Mutating an antibody Fv against a DUF4440 domain-containing protein

The target is a DUF4440 domain-containing protein from Gammaproteobacteria: MSDLSDIKKTREHWYTAYFQGDTDVLQKIEASDFYVTSPKGKEDRVTRYDTIKQAMEKGKWFKTSITLEEDALEYLLNDRKAMVLGHGRTIENGAPLLEMAFEEKWVKSKSGWQVQALHLNKVS

The starting Fv, numbered sequentially along each chain: VH: EVQLVESGGGVVQPGGSLRLSCVASGFTVRRSDMNWVRQAPGKGLEWVAFVESGNKGQYYAESVRGRFTISRDDSKNTVFLQMDSLRPEDTAIYYCAKAKVFGFSADDDFHFIHWGQGTLVTVSS VL: QSALTQPASVSGSPGQSITISCTGTSSEIGDDNSMSWYRQHPGEAPKAIIFDNEFRVSGISNRFSGSKFGNTASLTISGLQAEDEADYYCAAGATKKTALFGGGTKVTVL

Backbone model:
Amino acid sequence: MSDLSDIKKTREHWYTAYFQGDTDVLQKIEASDFYVTSPKGKEDRVTRYDTIKQAMEKGKWFKTSITLEEDALEYLLNDRKAMVLGHGRTIENGAPLLEMAFEEKWVKSKSGWQVQALHLNKVS
Amino acid sequence: EVQLVESGGGVVQPGGSLRLSCVASGFTVRRSDMNWVRQAPGKGLEWVAFVESGNKGQYYAESVRGRFTISRDDSKNTVFLQMDSLRPEDTAIYYCAKAKVFGFSADDDFHFIHWGQGTLVTVSS
Amino acid sequence: QSALTQPASVSGSPGQSITISCTGTSSEIGDDNSMSWYRQHPGEAPKAIIFDNEFRVSGISNRFSGSKFGNTASLTISGLQAEDEADYYCAAGATKKTALFGGGTKVTVL
């Protein structure tokens, strides 16, 4: 089983858990020091999970009609770390909502590969 | 599958002009930093020029500045290199190369992830 | 425009490890710059092998590894095989928005 294959599989679980609002699964995949940066600023793991939980309680988390498209995916790795780079957009009812360039930083832990950071920038 | 296909090479006299084309598939040229890299016969690789993603700038090696112009046509997913005032030392295989996706640093990120097979330019009298 | 400094050639026997150095100034290779490595088999286009000093491009064998210390980047090939016989180039930014390759290293498998 290759590191690349493990990252791709874990990454699929990561996106599924995020769109489902499953913070228990996210907590297993995201490193303890996980954070997101975007044009809106930096969000740590605690804030991210609180936001998801509150939105789920109010029924305002992602609709089932929202999907993610990616292109230009590039995987870079060594034995301890990896990066996944690309462009992503969310699609609602066949129309793109938001398009971003992204960089994911992954680290290998005792329990497997975890995502340590997600960096998002607007696509010009 | 990403592919880059260069064309437009040939034989030209010193002082002449050529226009190289690089047709891309499998990704969008507008969203990528696109480069030309050349290799003279029996020599190493030399970076020539790049055009930034979006409507940003064009940059050139000192050896070609003022003589070469990089450009792109996003509707055709194509990058061009206009070469004017050609010299014998411009004789080389010219490669089109895509830089990797640039996530969060504006530092020197010249990482050429995909390359074409090249097109030969010969400048001789 | 100068090239980054690489040895002209490096050789090794099958199964051995070899290391190719790439040396430049602090502005070319120092803490602020990240290095890439390319392999070129005879008659072929270059192929990316290492980005950001130490990361293999997907599909590249884990026998290839990269590192950087001070003003020197290194590419190491372990378990040397016949298909590793090729020319190898390092690259970095030379100034804002410009790039520089090393002079190239021919690897010979004995």

All structures and binding outcomes here are computed predictions, and none has been tested by experiment.

1. What happens when VH glycine 54 is changed to phenylalanine? Prediction: The mutant is about as likely to bind as the starting design, which remains the incumbent. The glycine only grazes the target's Ser124, whereas the ring rests against both Val123 and Ser124. However, VH Arg30 loses its hydrogen bond to the Ser124 backbone, perhaps cancelling the gain.

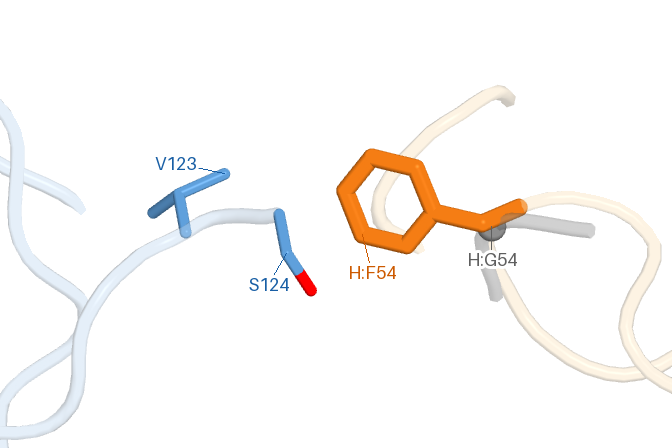
VH glycine 54 to phenylalanine near Val123 and Ser124, with the old side chain gray, the new one orange and target residues blue. Throughout, dashed lines are the polar contacts of just the one model drawn; the text goes by what most predictions agree on, which may be fewer bonds.

2. How do VL phenylalanine 55 to tyrosine and VL arginine 56 to phenylalanine fare together? Prediction: By the model, binding is far less likely, and no reliable pose emerges. In the incumbent, VL Phe55 lies across the target's Leu76 to Asn78 and Lys81 to Met83, while VL Arg56 pairs backbones with Leu77 and forms a salt bridge with Asp79. An added hydroxyl or the missing charge could be responsible.

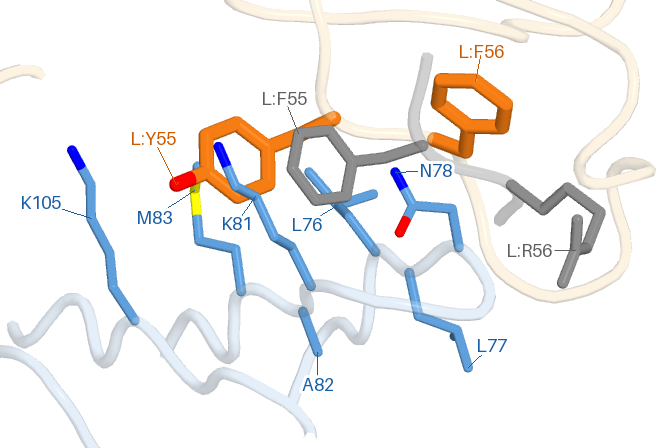
VL phenylalanine 55 to tyrosine and arginine 56 to phenylalanine, near the target's Leu76, Leu77 and Met83.

3. What about VH arginine 31 to lysine, VH isoleucine 113 to valine and VL phenylalanine 55 to asparagine? Prediction: This trio is much less likely to bind, and the model cannot place it with confidence. VH Arg31 normally bridges to the target's Glu99, and VH Ile113 touches Glu74. Both mutations are conservative, so the small, polar asparagine in a largely greasy site is the likeliest suspect, though it is not tested alone.

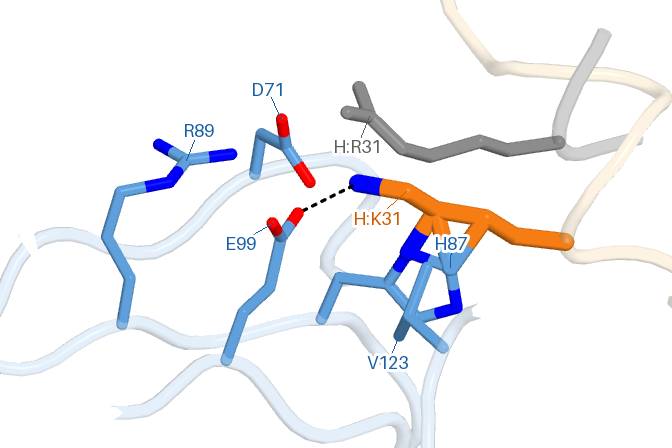
VH arginine 31 to lysine, near the target's His87, Glu99 and Val123.

4. What does VL phenylalanine 55 to methionine do alone? Prediction: The modelled chance of binding hardly moves, and the incumbent stays. Methionine keeps the contacts with the target's Leu76, Leu77, Lys81 and Ala82 but gives up Asn78 and Met83. A flexible hydrophobic chain can apparently stand in for the ring.

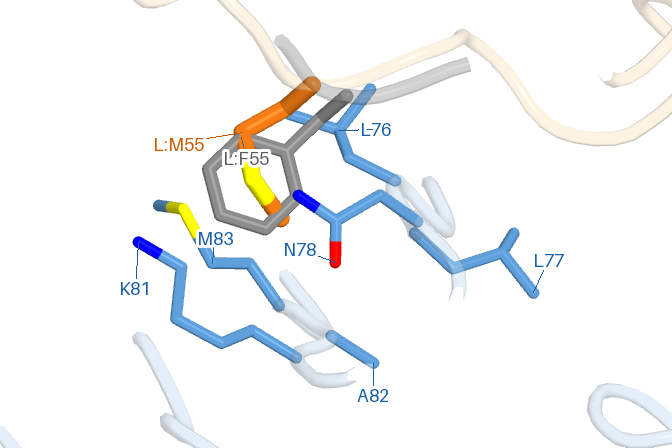
VL phenylalanine 55 to methionine, among the target's Leu76, Leu77, Lys81 and Met83.

5. And VH arginine 30 to tyrosine? Prediction: The model makes this mutant less likely to bind and leaves its pose uncertain. Arginine donates a hydrogen bond to the backbone of the target's Ser124, which the stiffer tyrosine may not reproduce. That bond also vanishes in step 1 with no net cost, so it may be only part of the explanation.

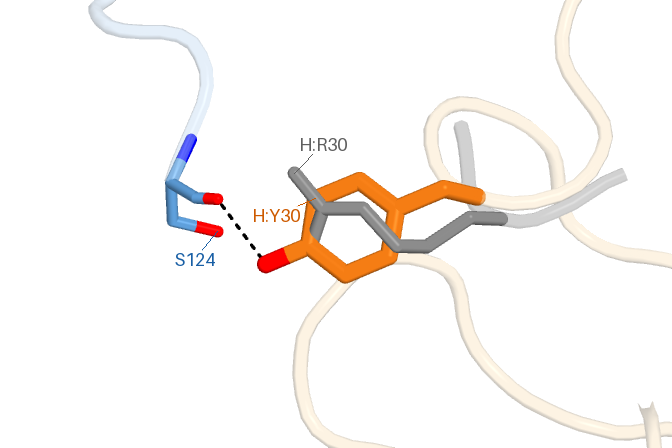
VH arginine 30 to tyrosine, beside the target's Ser124.

6. What follows from VL glutamate 54 to glutamine with VL valine 57 to serine? Prediction: Binding becomes far less likely in the model, with no dependable pose. The glutamate hydrogen-bonds to the target's Asn78 and pairs with Arg80, while the valine covers Leu76. The mutations remove both a charge and a hydrophobic contact, and their effects cannot be separated.

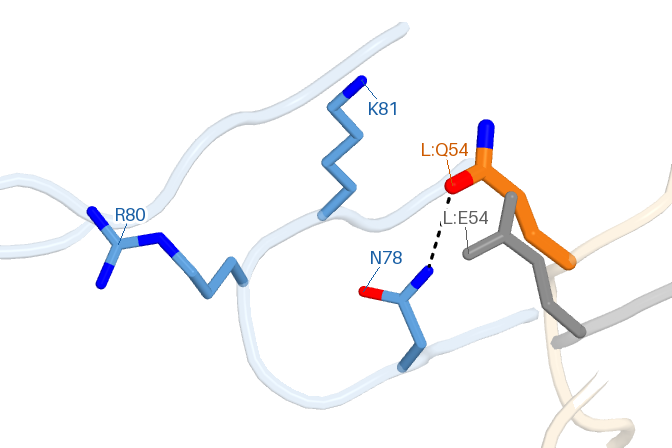
VL glutamate 54 to glutamine, near the target's Asn78, Arg80 and Lys81.

7. How about VL phenylalanine 55 to isoleucine with VL serine 58 to arginine? Prediction: The pair is much less likely to bind, by the model, and its placement is unresolved. Isoleucine branches next to the backbone and may fit poorly against the target's Leu76 and Leu77. Alternatively, the long, positive arginine may disturb the backbone hydrogen bond between VL Ser58 and the target's Tyr75.

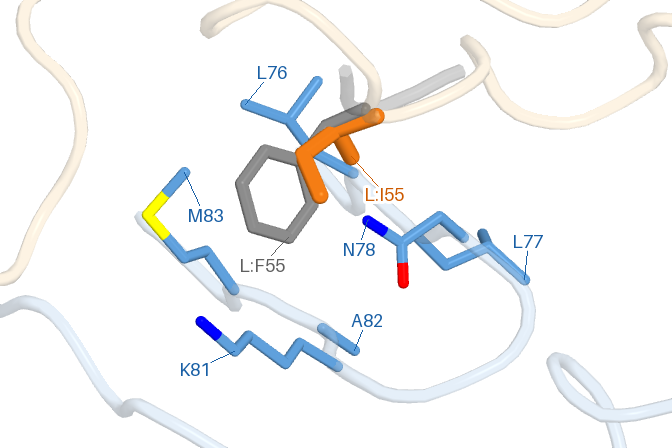
VL phenylalanine 55 to isoleucine, laid onto the earlier design's pose near the target's Leu76, Leu77 and Met83.

8. What does VL phenylalanine 55 to leucine do? Prediction: The model finds it far more likely to bind, making it the new incumbent. Leucine nestles against the target's Leu76, Leu77, Lys81 and Met83, a narrower patch than the ring covers. Meanwhile, the target's Glu74 trades its bonds to VH Lys98 and VH Val101 for a hydrogen bond to VH His114. A better fit may let the Fv settle differently, but the contacts alone do not explain so large a gain.

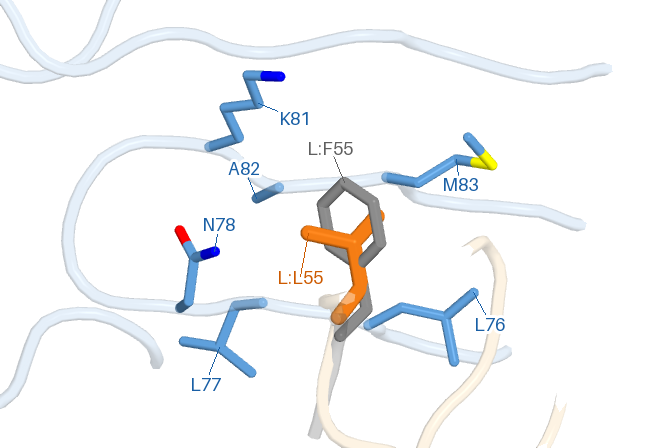
VL phenylalanine 55 to leucine, among the target's Leu76, Leu77, Lys81 and Met83.

9. What if VH phenylalanine 104 to leucine and VH histidine 114 to asparagine accompany VL leucine 55 to phenylalanine? Prediction: The result is far less likely to bind than the incumbent, and the model finds no convincing pose. Reversing step 8 probably accounts for much of this. The other mutations alter the residue bonded to the target's Glu74 and remove a ring lying on Glu103 and His119 to Asn121.

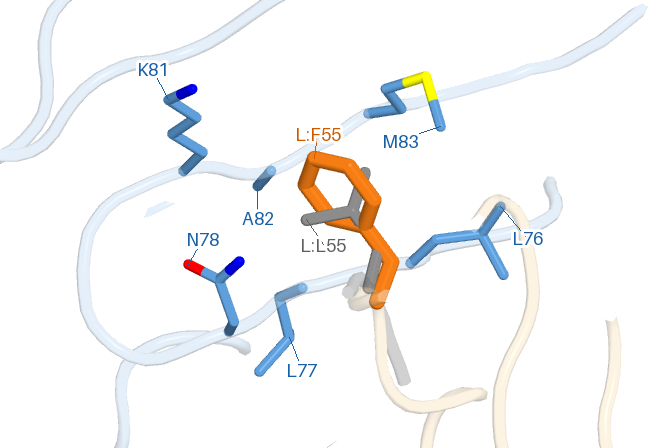
VL leucine 55 to phenylalanine, near the target's Leu76, Leu77 and Met83.

10. How do VH serine 32 to tyrosine and VH lysine 100 to leucine fare? Prediction: Binding is more likely, by the model, and both mutations join the incumbent. The serine has no lasting contact, but tyrosine reaches the target's His87, leaning on it and forming a hydrogen bond. The lysine touches the target's Leu85, whereas leucine sits against Glu74, which regains its salt bridge with VH Lys98. Either mutation could supply the benefit.

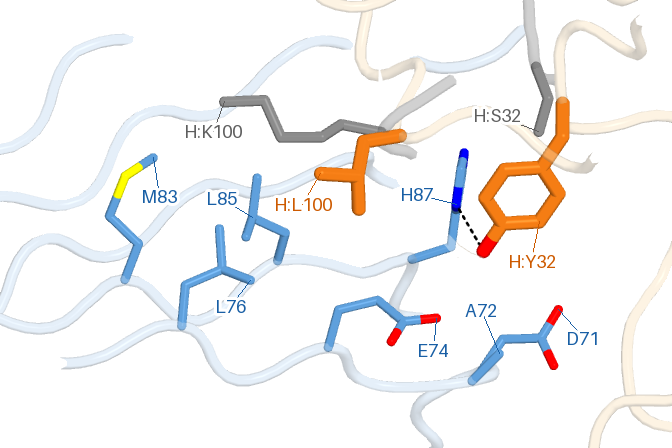
VH lysine 100 to leucine and serine 32 to tyrosine, near the target's Glu74, Leu85 and His87.

11. What comes of VH phenylalanine 102 to arginine, glycine 103 to valine and phenylalanine 104 to aspartate? Prediction: The modelled likelihood of binding rises, and all three are carried forward. VH position 102 exchanges contact with the target's Leu85 for Met83 and a salt bridge to Glu103. Valine, where glycine made almost no contact, covers much of the old VH Phe104 patch, including the target's Ala101, Phe102, His119 and Leu120. Aspartate pairs with the target's Lys105, and both it and valine hydrogen-bond to Glu103 through the backbone. These gains seem to outweigh each new charge also having a like-charged neighbour.

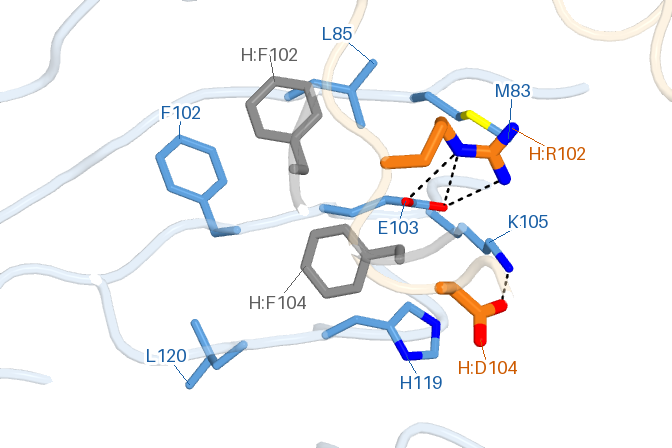
VH phenylalanine 104 to aspartate and phenylalanine 102 to arginine, near the target's Glu103, Lys105 and His119.

12. What about VH arginine 31 to leucine with VL glutamate 54 to tyrosine? Prediction: The model rates binding about equally likely, so neither is kept. Salt bridges to the target's Asp71, Glu99, Arg80 and Lys81 disappear, as does a possible repulsion from Arg89. Leucine touches the target's Asp71, His87 and Val123, tyrosine retains a backbone bond to Asn78, and VH Thr28 and VH Tyr32 gain hydrogen bonds to Asp71. This apparent compensation points to VL Val57 as the more sensitive position in step 6.

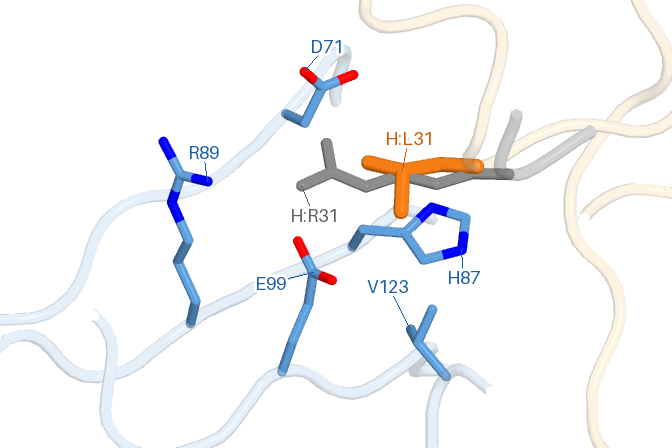
VH arginine 31 to leucine, near the target's Asp71, His87 and Val123.

13. Does VH aspartate 108 to asparagine matter? Prediction: The design is neither more nor less likely to bind in the model, and the incumbent stands. Neither side chain holds a lasting contact with the target, so the charge here probably counts for little.

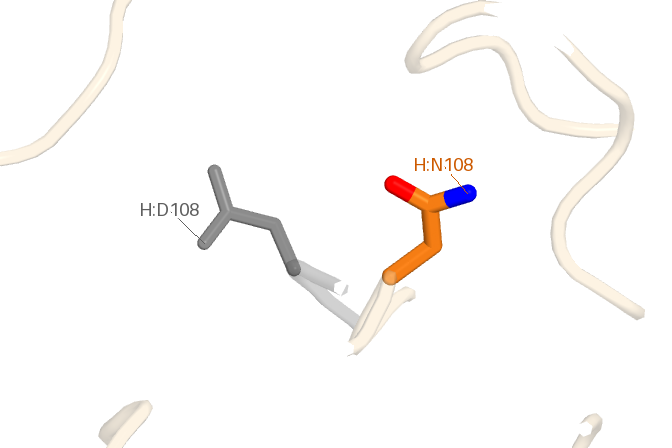
VH aspartate 108 to asparagine, with no target residue close enough to be drawn.

14. What happens with VH tyrosine 32 to histidine and VL leucine 55 to valine? Prediction: By the model, this pair is far less likely to bind. Histidine still touches the target's His87 but loses the hydrogen bond and the Ala72 contact. Valine keeps the target's Leu76 and Leu77 but no longer reaches Asn78, Lys81 or Met83. Both side chains may simply be too short.

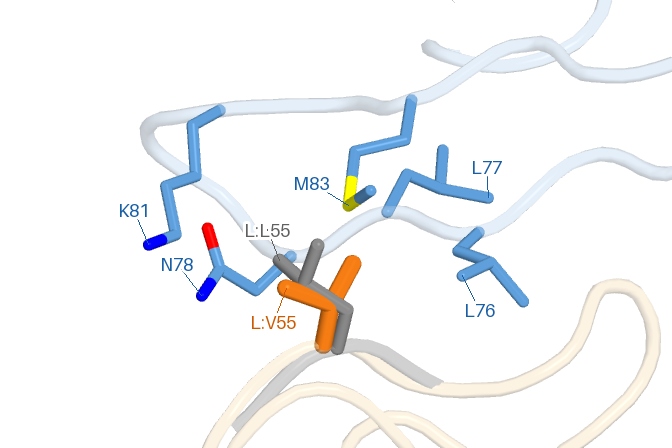
VL leucine 55 to valine, near the target's Leu76, Leu77, Lys81 and Met83.

15. And VL serine 58 to glutamate? Prediction: The computed chance of binding is about the same, and serine stays. Glutamate preserves the contacts with the target's Leu4 and Tyr75, including the backbone bond, and adds a salt bridge to Lys8. That pairing may gain little if it is exposed to water. The nearby lysine could also have disfavored arginine in step 7.

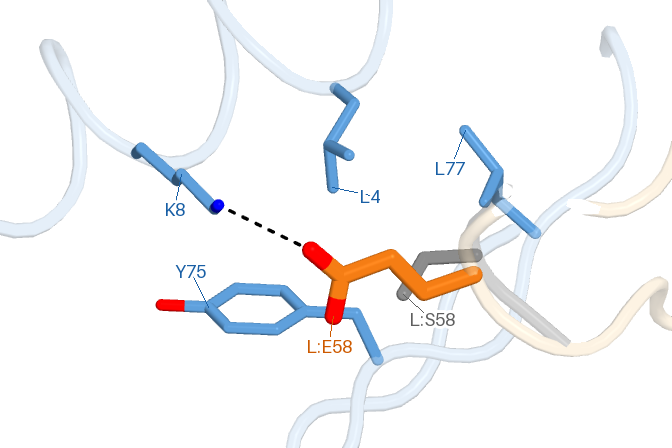
VL serine 58 to glutamate, near the target's Leu4, Lys8 and Tyr75.

16. How do VH tyrosine 32 to leucine, VH valine 101 to leucine and VL leucine 55 to glutamate fare? Prediction: The model judges binding much less likely and offers no trustworthy pose. Leucine cannot replace the tyrosine's hydrogen bond to the target's His87, and glutamate brings a charge to the hydrophobic patch around Leu76 and Met83. VH Val101 only brushes the target's Leu85 and His87, so its role is unclear.

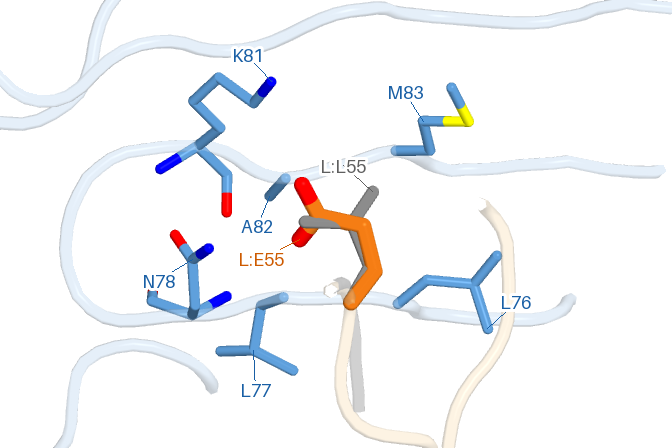
VL leucine 55 to glutamate, laid onto the earlier design's pose near the target's Leu76, Leu77 and Met83.

The best design is the incumbent from step 11, which also carries the mutations of steps 8 and 10. It is far more likely to bind than the start, by the model, and its interface is predicted with confidence: VH: EVQLVESGGGVVQPGGSLRLSCVASGFTVRRYDMNWVRQAPGKGLEWVAFVESGNKGQYYAESVRGRFTISRDDSKNTVFLQMDSLRPEDTAIYYCAKALVRVDSADDDFHFIHWGQGTLVTVSS VL: QSALTQPASVSGSPGQSITISCTGTSSEIGDDNSMSWYRQHPGEAPKAIIFDNELRVSGISNRFSGSKFGNTASLTISGLQAEDEADYYCAAGATKKTALFGGGTKVTVL

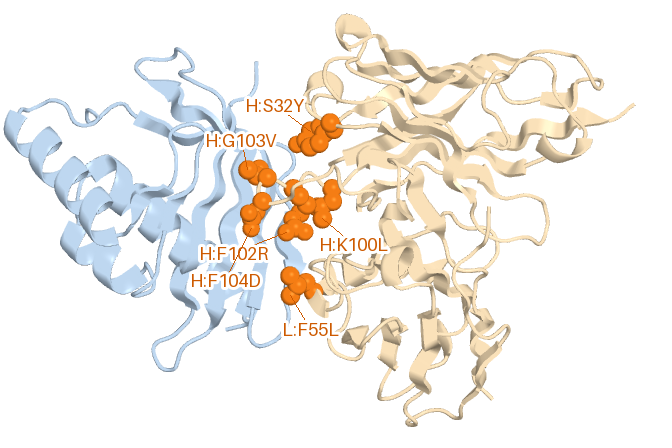
The final complex, with the target pale blue, the binder pale orange and side chains that differ from the start as orange spheres.

What does this target want from a binder? The predictions favor a hydrophobic side chain at VL 55, against the target's Leu76, Leu77 and Met83. Leucine does best, ahead of phenylalanine and methionine. Polar, charged and beta-branched residues there look worth avoiding, although each appears only alongside other mutations. Nearby, the predictions favor keeping VL Val57 on Leu76 and the backbone bonds from VL 56 and VL 58 to the target's Leu77 and Tyr75.

In VH, they favor Tyr32 reaching the target's His87, with Lys98, Leu100 and His114 gathered around the target's Glu74. They also favor VH Arg102, Val103 and Asp104 as a set, placing a compact hydrophobic residue between charges that complement the target's Glu103 and Lys105. Tyrosine at VH 30 is disfavored, while extra bulk at VH 54 and an extra salt bridge at VL 58 bring no predicted gain.